# Nanobody substitutions against a Sphingomonadaceae glutathione S-transferase-like protein

Target, a glutathione S-transferase-like protein from Sphingomonadaceae: MIEAFRPVLYLKSTCPHCLKLRIFLLEAGLLERFDQRIFTQGDDAEAAIRADLAAHFDKVTFPAVQYEPGRFMKDSDAIIAHYAAVAGVDVEGLPIFAAYAQGVLPKYMETRRELTALKQDA

Starting nanobody (VHH), numbered sequentially along the chain: QVQLVESGGGLVQAGGSLRLSCAASGITISSYRMAWYRQDPGKQRALVARISLGGLTKYDDSVKGRFTISRDNAKNTVHLQMNSLKPEDTAVYYCNAYNFFGRENYWGQGTQVTVSS

A model of the two together, with the target as the first chain:
């Protein structure tokens, strides 16, 4: 019996770019097609997840996906663009995704940069 | 330098047809969502039609069934076939290239379409 490959998401629970990908996949109706490997920093799953990705990337970052057996990609925007193209999804037709990716996330990243700059000046 | 150059506008009688073309340089449109917008005097630009990277189209309700957007990635062009034109279609039409992920947004200088009774 030939079983279809289910792509595997590699996610860090507190990562804002991971959330961007998860929101896209959920709103586009694609999320249930994926197996998910999720860790919180310091939990029992972290080391195994990082080791699996380190075999395929010089630098481990999140999110990542195994989109075919033995084939991996990373960068949340690249992953989103890939699945939008394959599934025929109009990303501009996804208002919740757009609100996060173009509103909330950029503001969060701006605030983080400002905080980092204040700490360095202190 | 990115340029979008519209052509094919002009004066046409009601019921007639026009084909607008947009030639892109400085980008490869295969990576962009392409669109046509219109602008009436004193108003903001309004979406007329858009076509995704994968060919999915969306139209303003007022042009559905009359206008067709298409892309030719090999020639780096996008077109708007405008049939059954009405005086209400009179406007300046702009070509737009947008990359949601890179937040890139480019505009042409526009081409006038005038539909007479």

All structures and binding changes described here are computational predictions, not laboratory measurements.

## Charged contacts and the CDR3 aromatics

Trial 1 combines p.Arg33Glu, p.Arg50Glu and p.Phe100Tyr, and predicted affinity decreases relative to the parent (the best design so far, here the starting nanobody). In the parent, Arg33 of CDR1 forms a salt bridge with target Glu92, and Arg50 of CDR2 forms one with target Asp90. Phe100 of CDR3 lies against target Val91, Phe97, Ala98, Ala101 and Gln102. The variant cannot be placed reliably on the target. Setting glutamates opposite an acidic loop plausibly turns attraction into repulsion, although the added hydroxyl at position 100 may also contribute.

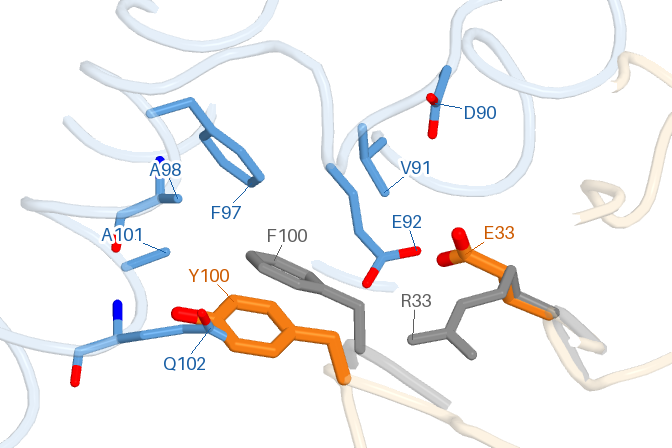
Close-up of p.Phe100Tyr and p.Arg33Glu near target Asp90, Glu92, Phe97 and Gln102, with the variant laid onto the parent's pose (old side chains gray, new ones orange, target residues blue). Each close-up shows one of several predicted models, with close polar atoms joined by dashes; a bond that most other predictions lack is treated as absent in the text.

With p.Arg33Ala and p.Phe101Tyr, the trial 2 variant is predicted to bind more weakly. Alanine cannot maintain the salt bridge to target Glu92. Tyrosine adds a hydroxyl to a CDR3 ring that rests on target Asp77, Ile80, Ala81 and Val91 in the parent. No dependable binding mode emerges, and the effects of the two substitutions cannot be separated.

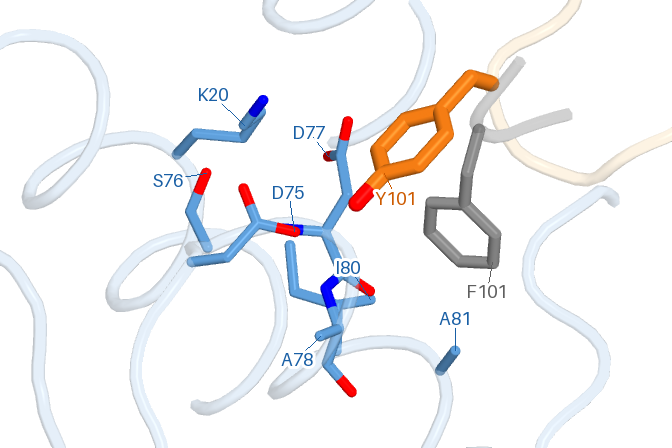
p.Phe101Tyr near target Lys20, Asp77, Ile80 and Ala81, with the variant laid onto the parent's pose.

Trial 3 pairs p.Leu56Gly with p.Phe100Tyr and lowers predicted affinity. The parent's Leu56, in CDR2, leans on target Asp90. Glycine removes that side chain and loosens the backbone, while tyrosine brings a polar group to a largely nonpolar patch. Either could explain why the variant's position on the target is uncertain.

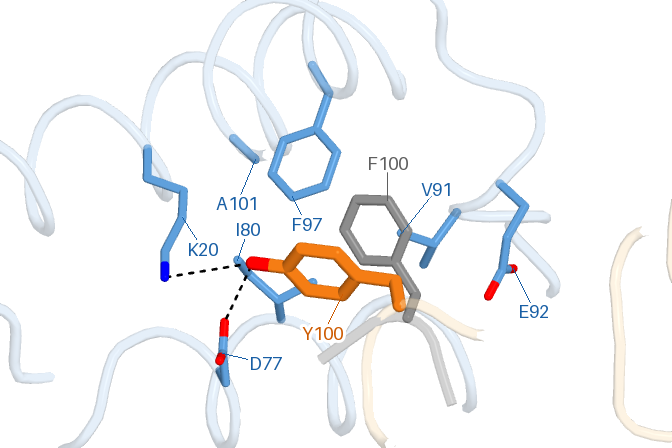
p.Phe100Tyr with target residues including Val91, Glu92, Phe97 and Ala101.

## CDR2 and the target loop

In trial 4, p.Leu56Phe and p.Arg103Gln give a nanobody predicted to bind more weakly. The first puts a bulky ring where leucine meets target Asp90. The second removes a positive charge from CDR3, where Arg103 only grazes target Ala101 and Pro106. The modelled complex is too uncertain to show which matters.

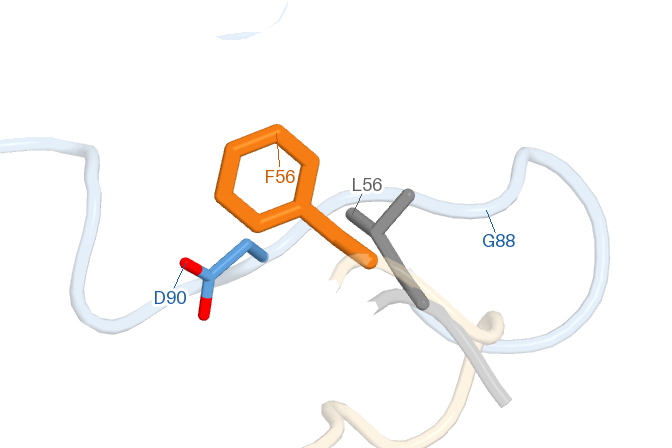
p.Leu56Phe beside target Gly88 and Asp90.

The single substitution p.Leu53Ile in trial 5 leaves predicted affinity essentially unchanged. Neither leucine nor isoleucine at this CDR2 position touches the target consistently, so exchanging the two isomers has little to act on. The parent is retained.

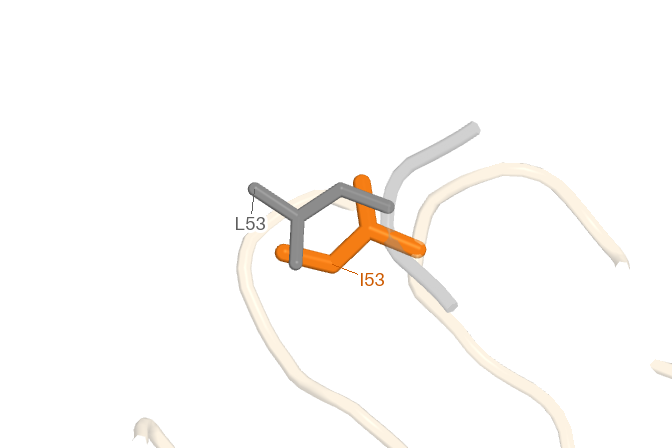
p.Leu53Ile, with no target residue close enough to be drawn.

Trial 6 tests p.Leu56His alone, and predicted affinity decreases. Leucine's contact with target Asp90 gives way to a complex with no well-defined arrangement. Position 56 is therefore sensitive in its own right, perhaps because a flat, polar imidazole fits against the target loop less well than an aliphatic side chain.

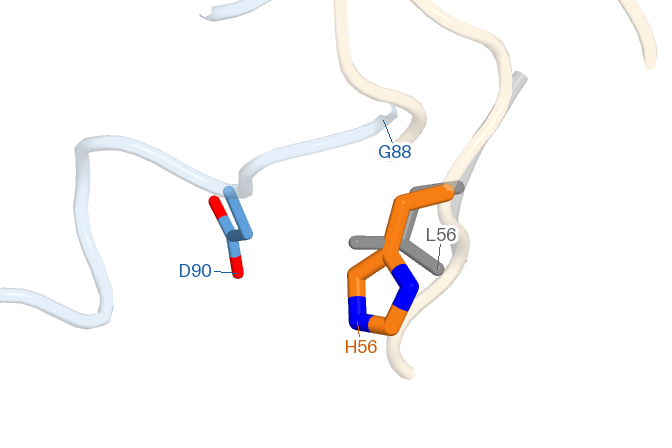
p.Leu56His beside target Gly88 and Asp90.

## CDR3 and the target helices

Trial 7 introduces p.Tyr98Phe, p.Phe100Ile and p.Arg103Tyr, and the variant is predicted to bind more weakly. The parent's Tyr98 rests on target Glu92 and hydrogen-bonds to target Gln102, and phenylalanine has no hydroxyl for such a bond. Isoleucine offers less surface than Phe100 to the patch around target Phe97, and tyrosine removes the charge at the lightly engaged position 103. No reliable pose results, and the loss cannot be assigned to any one change.

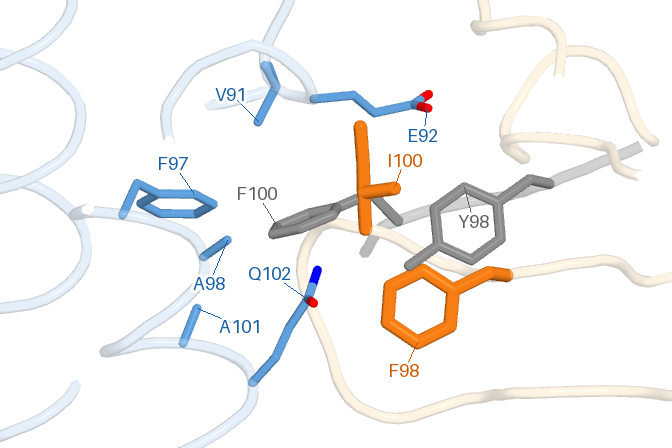
p.Phe100Ile and p.Tyr98Phe with target Glu92, Phe97, Gln102 and their neighbours.

Predicted affinity also falls with p.Phe101Ile, the only substitution in trial 8. The parent's ring spans target Asp77, Ile80, Ala81 and Val91, whereas the variant has no convincing placement. Since isoleucine is also hydrophobic, the result suggests that this site needs the reach or flat shape of an aromatic ring.

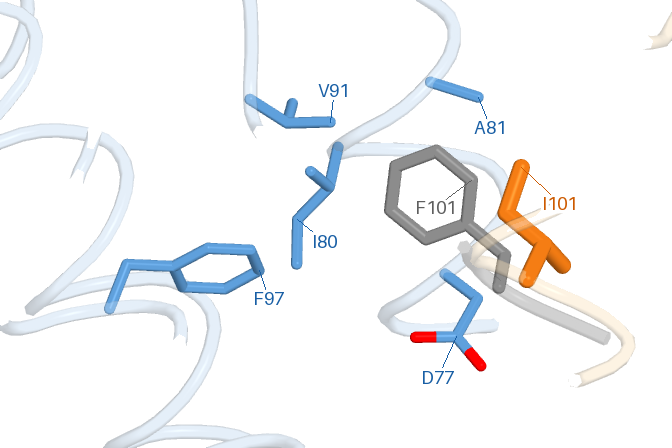
p.Phe101Ile near target Asp77, Ile80, Ala81 and Val91, with the variant laid onto the parent's pose.

Trial 9 combines p.Phe100Val and p.Phe101Ser, and weaker binding is predicted. In the parent, these adjacent rings cover a surface running from target Ile80 through Val91 to Phe97. A short branched residue and a small polar one probably leave much of it uncovered, consistent with the absence of a settled binding mode.

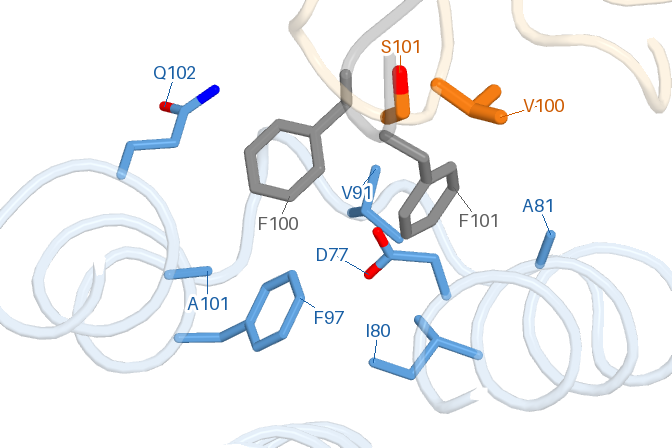
p.Phe100Val and p.Phe101Ser near target Ile80, Val91 and Phe97, with the variant laid onto the parent's pose.

For p.Arg50Trp, p.Leu56Arg and p.Phe100Leu, tested together in trial 10, predicted affinity decreases. Tryptophan cannot reproduce the salt bridge to target Asp90, and leucine lacks the ring that meets target Phe97. Arginine at binder position 56 could in principle pair with Asp90 instead, but the prediction is too uncertain to show any such compensation.

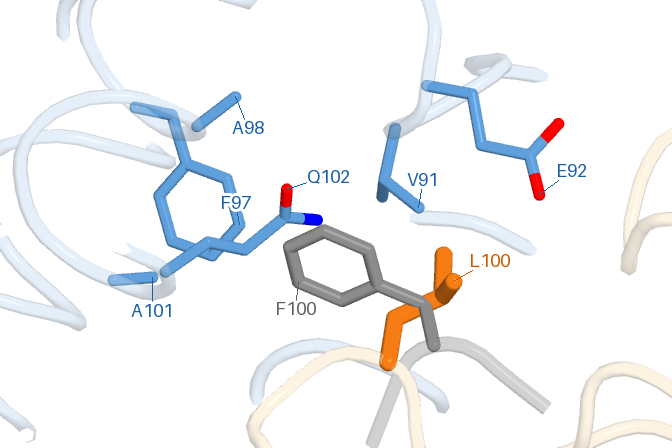
p.Phe100Leu facing target Val91, Phe97, Ala98, Ala101 and Gln102.

The trial 11 variant, carrying p.Arg50Leu, p.Leu56Phe and p.Phe101Leu, is predicted to bind more weakly. Both CDR2 contacts with target Asp90 are altered, one losing its charge and the other gaining bulk, while CDR3 loses the ring beside target Ile80. Again the nanobody has no dependable placement, and the individual contributions are unresolved.

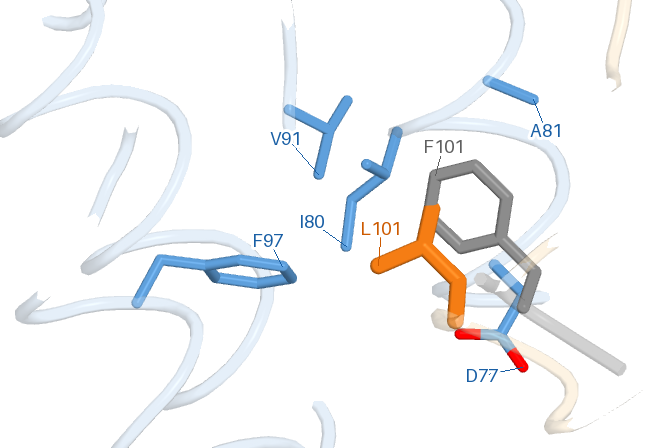
p.Phe101Leu facing target Asp77, Ile80, Ala81, Val91 and Phe97.

## The surface around target Asp77 and Asp90

Trial 12 brings together p.Leu53Ile, p.Leu56Pro and p.Phe101Tyr, and predicted affinity increases. Binder position 53, previously unengaged, now packs against target Ala81 and Val91. Pro56 extends the Asp90 contact to target Gly88 and Val89. Tyr101 keeps target Asp77 but exchanges Ile80, Ala81 and Val91 for Lys20, Phe97 and Ala101. Elsewhere, the binder's Arg33 and Phe100 gain packing against target Glu92, while Tyr98 loses it, and Phe100 leaves target Ala101.

The interface thus appears to shift, with Ile53 taking over surface that the ring at position 101 vacates. Proline may stiffen CDR2, and the tyrosine hydroxyl may suit the charged surroundings of target Lys20 and Asp77. No substitution can be credited alone: Ile53 is neutral by itself in trial 5, and Tyr101 accompanies a loss when paired with p.Arg33Ala in trial 2. This variant becomes the parent.

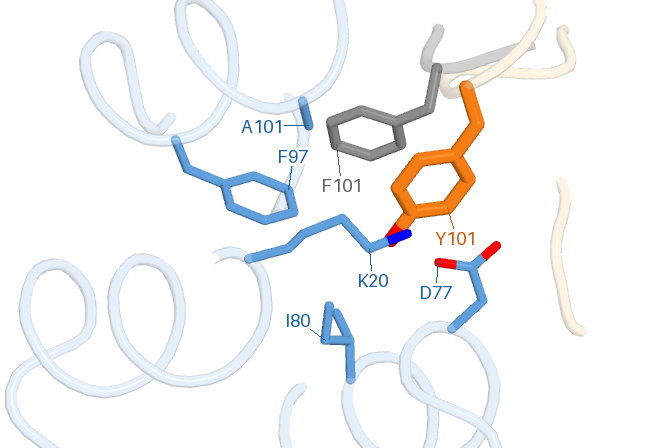
p.Phe101Tyr among target Lys20, Asp77, Ile80, Phe97 and Ala101, with the old binder laid onto the new pose.

With p.Ser31Thr in trial 13, the nanobody is predicted to bind more tightly. Serine at this CDR1 position makes no consistent contact, whereas threonine rests against target Asp77. The extra methyl group probably helps close a small gap beside the helix while the hydroxyl is preserved. The substitution is carried forward.

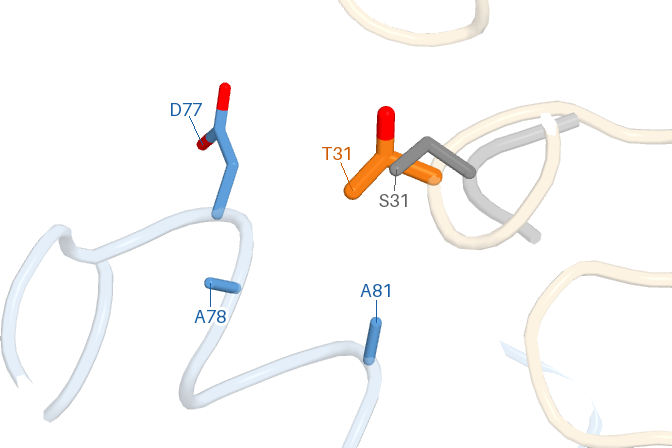
p.Ser31Thr beside target Asp77, Ala78 and Ala81.

Trial 14 adds p.Ser52Asn and p.Gly102Asn, and predicted affinity rises. In CDR2, Ser52 only brushes target Val89 and Asp90, but the longer asparagine forms a hydrogen bond to Asp90. Binder position 102 has no stable contact before or after, and Pro56 loses its packing against target Gly88 and Val89. The new hydrogen bond is the likelier source of the gain, although an effect of Asn102 on CDR3 shape is not excluded. Both substitutions pass into the parent.

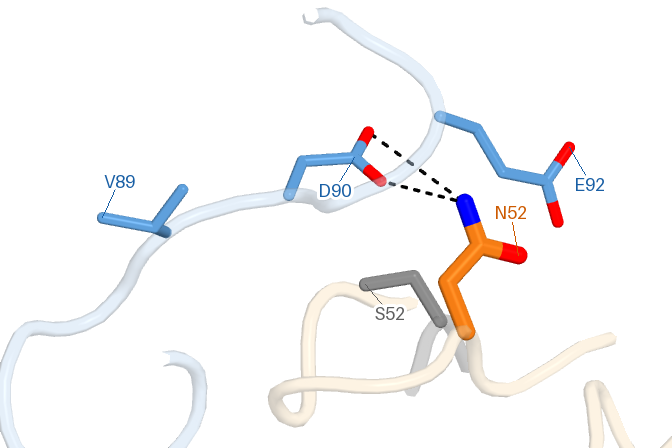
p.Ser52Asn beside target Val89, Asp90 and Glu92.

## CDR3 around target Gln102

In trial 15, p.Ser30Ile, p.Phe100Tyr and p.Arg103Ser together cause a large decrease in predicted affinity. The current parent's Arg103 both packs against and hydrogen-bonds to target Gln102, and serine keeps neither interaction. Tyr100 retains most contacts of Phe100, including a backbone hydrogen bond to Gln102, but loses target Ala98. Tyr101 also loses target Lys20. In CDR1, Ile30 packs against target Ala78 and Ala81, where serine only skimmed Ala81. That added contact apparently fails to offset the disruption of CDR3, though none of the changes is tested alone.

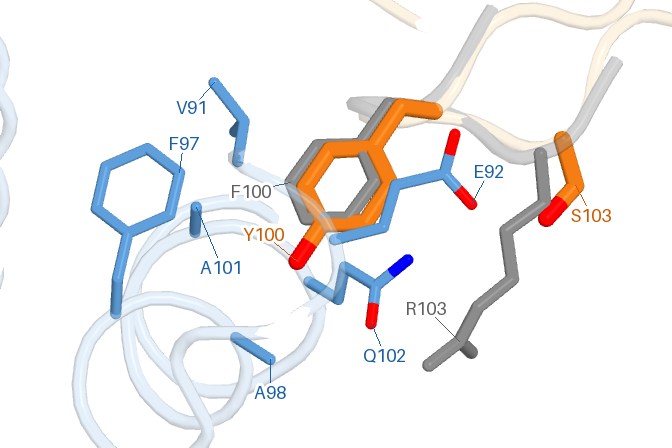
p.Phe100Tyr and p.Arg103Ser with target Phe97, Ala98, Gln102 and their neighbours.

Trial 16 makes the substitution p.Glu104Val, with no appreciable change in predicted affinity. Neither side chain at this CDR3 position engages the target steadily, which probably explains why replacing an acid with a hydrophobic residue matters so little. The parent keeps Glu104.

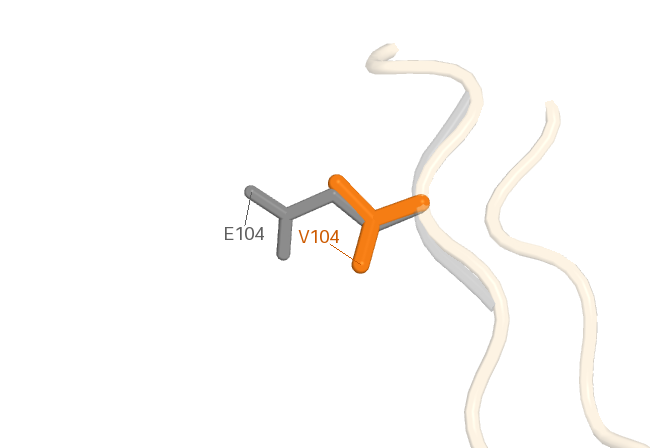
p.Glu104Val, with no target residue near enough to be drawn.

The variant bearing p.Phe100Asp, in trial 17, is predicted to bind far more weakly. The parent's Phe100 lies against target Val91, Glu92, Phe97, Ala98 and Gln102, and with aspartate no credible complex remains. A short, charged side chain is presumably unable to cover this mostly nonpolar patch, is costly to bury, and may be repelled by target Glu92.

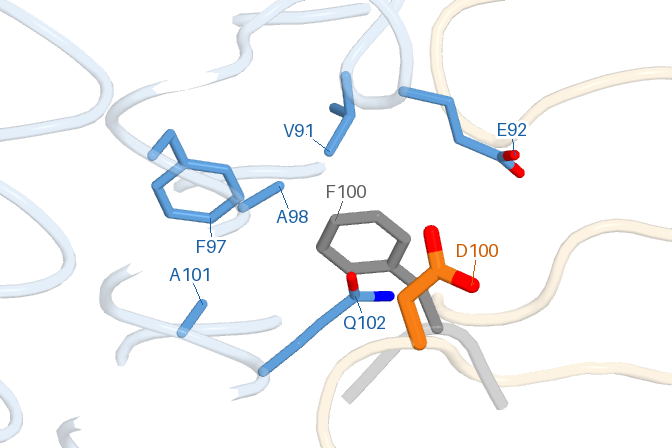
p.Phe100Asp near target Val91, Glu92, Phe97 and Gln102, with the variant laid onto the parent's pose.

Predicted affinity stays about level with p.Asn105Asp in trial 18. This CDR3 position makes no persistent contact as either amide or acid, so the new charge seems too peripheral to matter. The substitution is not kept.

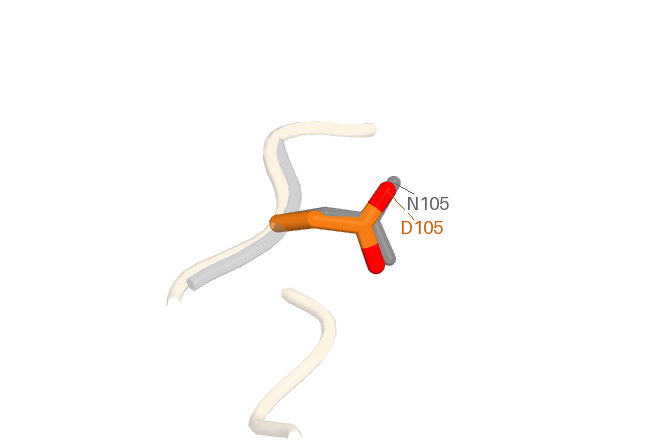
p.Asn105Asp, with no target residue close enough to be drawn.

## Requirements of the interface

The best design is the trial 14 variant, carrying p.Ser31Thr, p.Ser52Asn, p.Leu53Ile, p.Leu56Pro, p.Phe101Tyr and p.Gly102Asn. It is predicted to bind far more tightly than the starting nanobody, and its interface is modelled with confidence.

Sequence of this design: QVQLVESGGGLVQAGGSLRLSCAASGITISTYRMAWYRQDPGKQRALVARINIGGPTKYDDSVKGRFTISRDNAKNTVHLQMNSLKPEDTAVYYCNAYNFYNRENYWGQGTQVTVSS

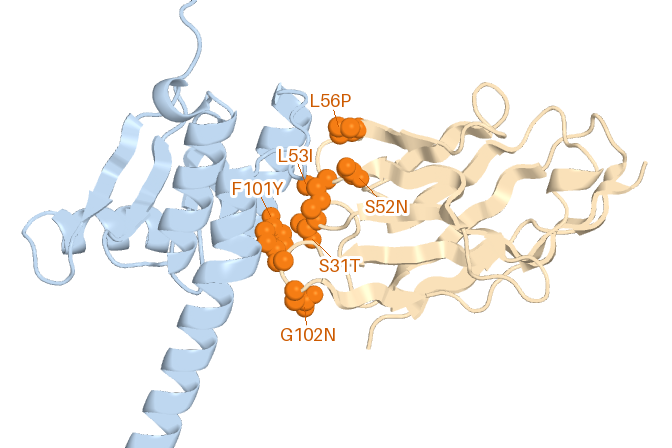
The whole final complex, with the target pale blue, the binder pale orange and the side chains that differ from the start as orange spheres.

The predictions favor two adjacent aromatic residues in CDR3. Binder Phe100 covers the patch around target Val91, Phe97 and Ala98, while Tyr101 reaches target Lys20, Asp77, Phe97 and Ala101. Beside them, the aliphatic Ile53 meets target Ala81 and Val91, and the small Thr31 meets target Asp77.

At the target's acidic loop, the predictions favor a positive charge opposite Glu92 (binder Arg33), a hydrogen-bond donor for Asp90 (Asn52) and a compact nonpolar neighbour (Pro56). Target Gln102 is held by the backbone of Phe100 and by the long, polar Arg103. The initial contacts of binder Arg50 and Tyr98 are not among those of the best design, and neither position is tested alone.

The clearest choices to avoid are aspartate at binder position 100, isoleucine at 101 and histidine at 56, each of which lowers predicted affinity by itself. Every other replacement of Phe100, and every removal of Arg33, Arg50 or Arg103, also accompanies a predicted loss, though only in combination with other changes. Binder positions 104 and 105 tolerate the substitutions tried but offer no predicted gain.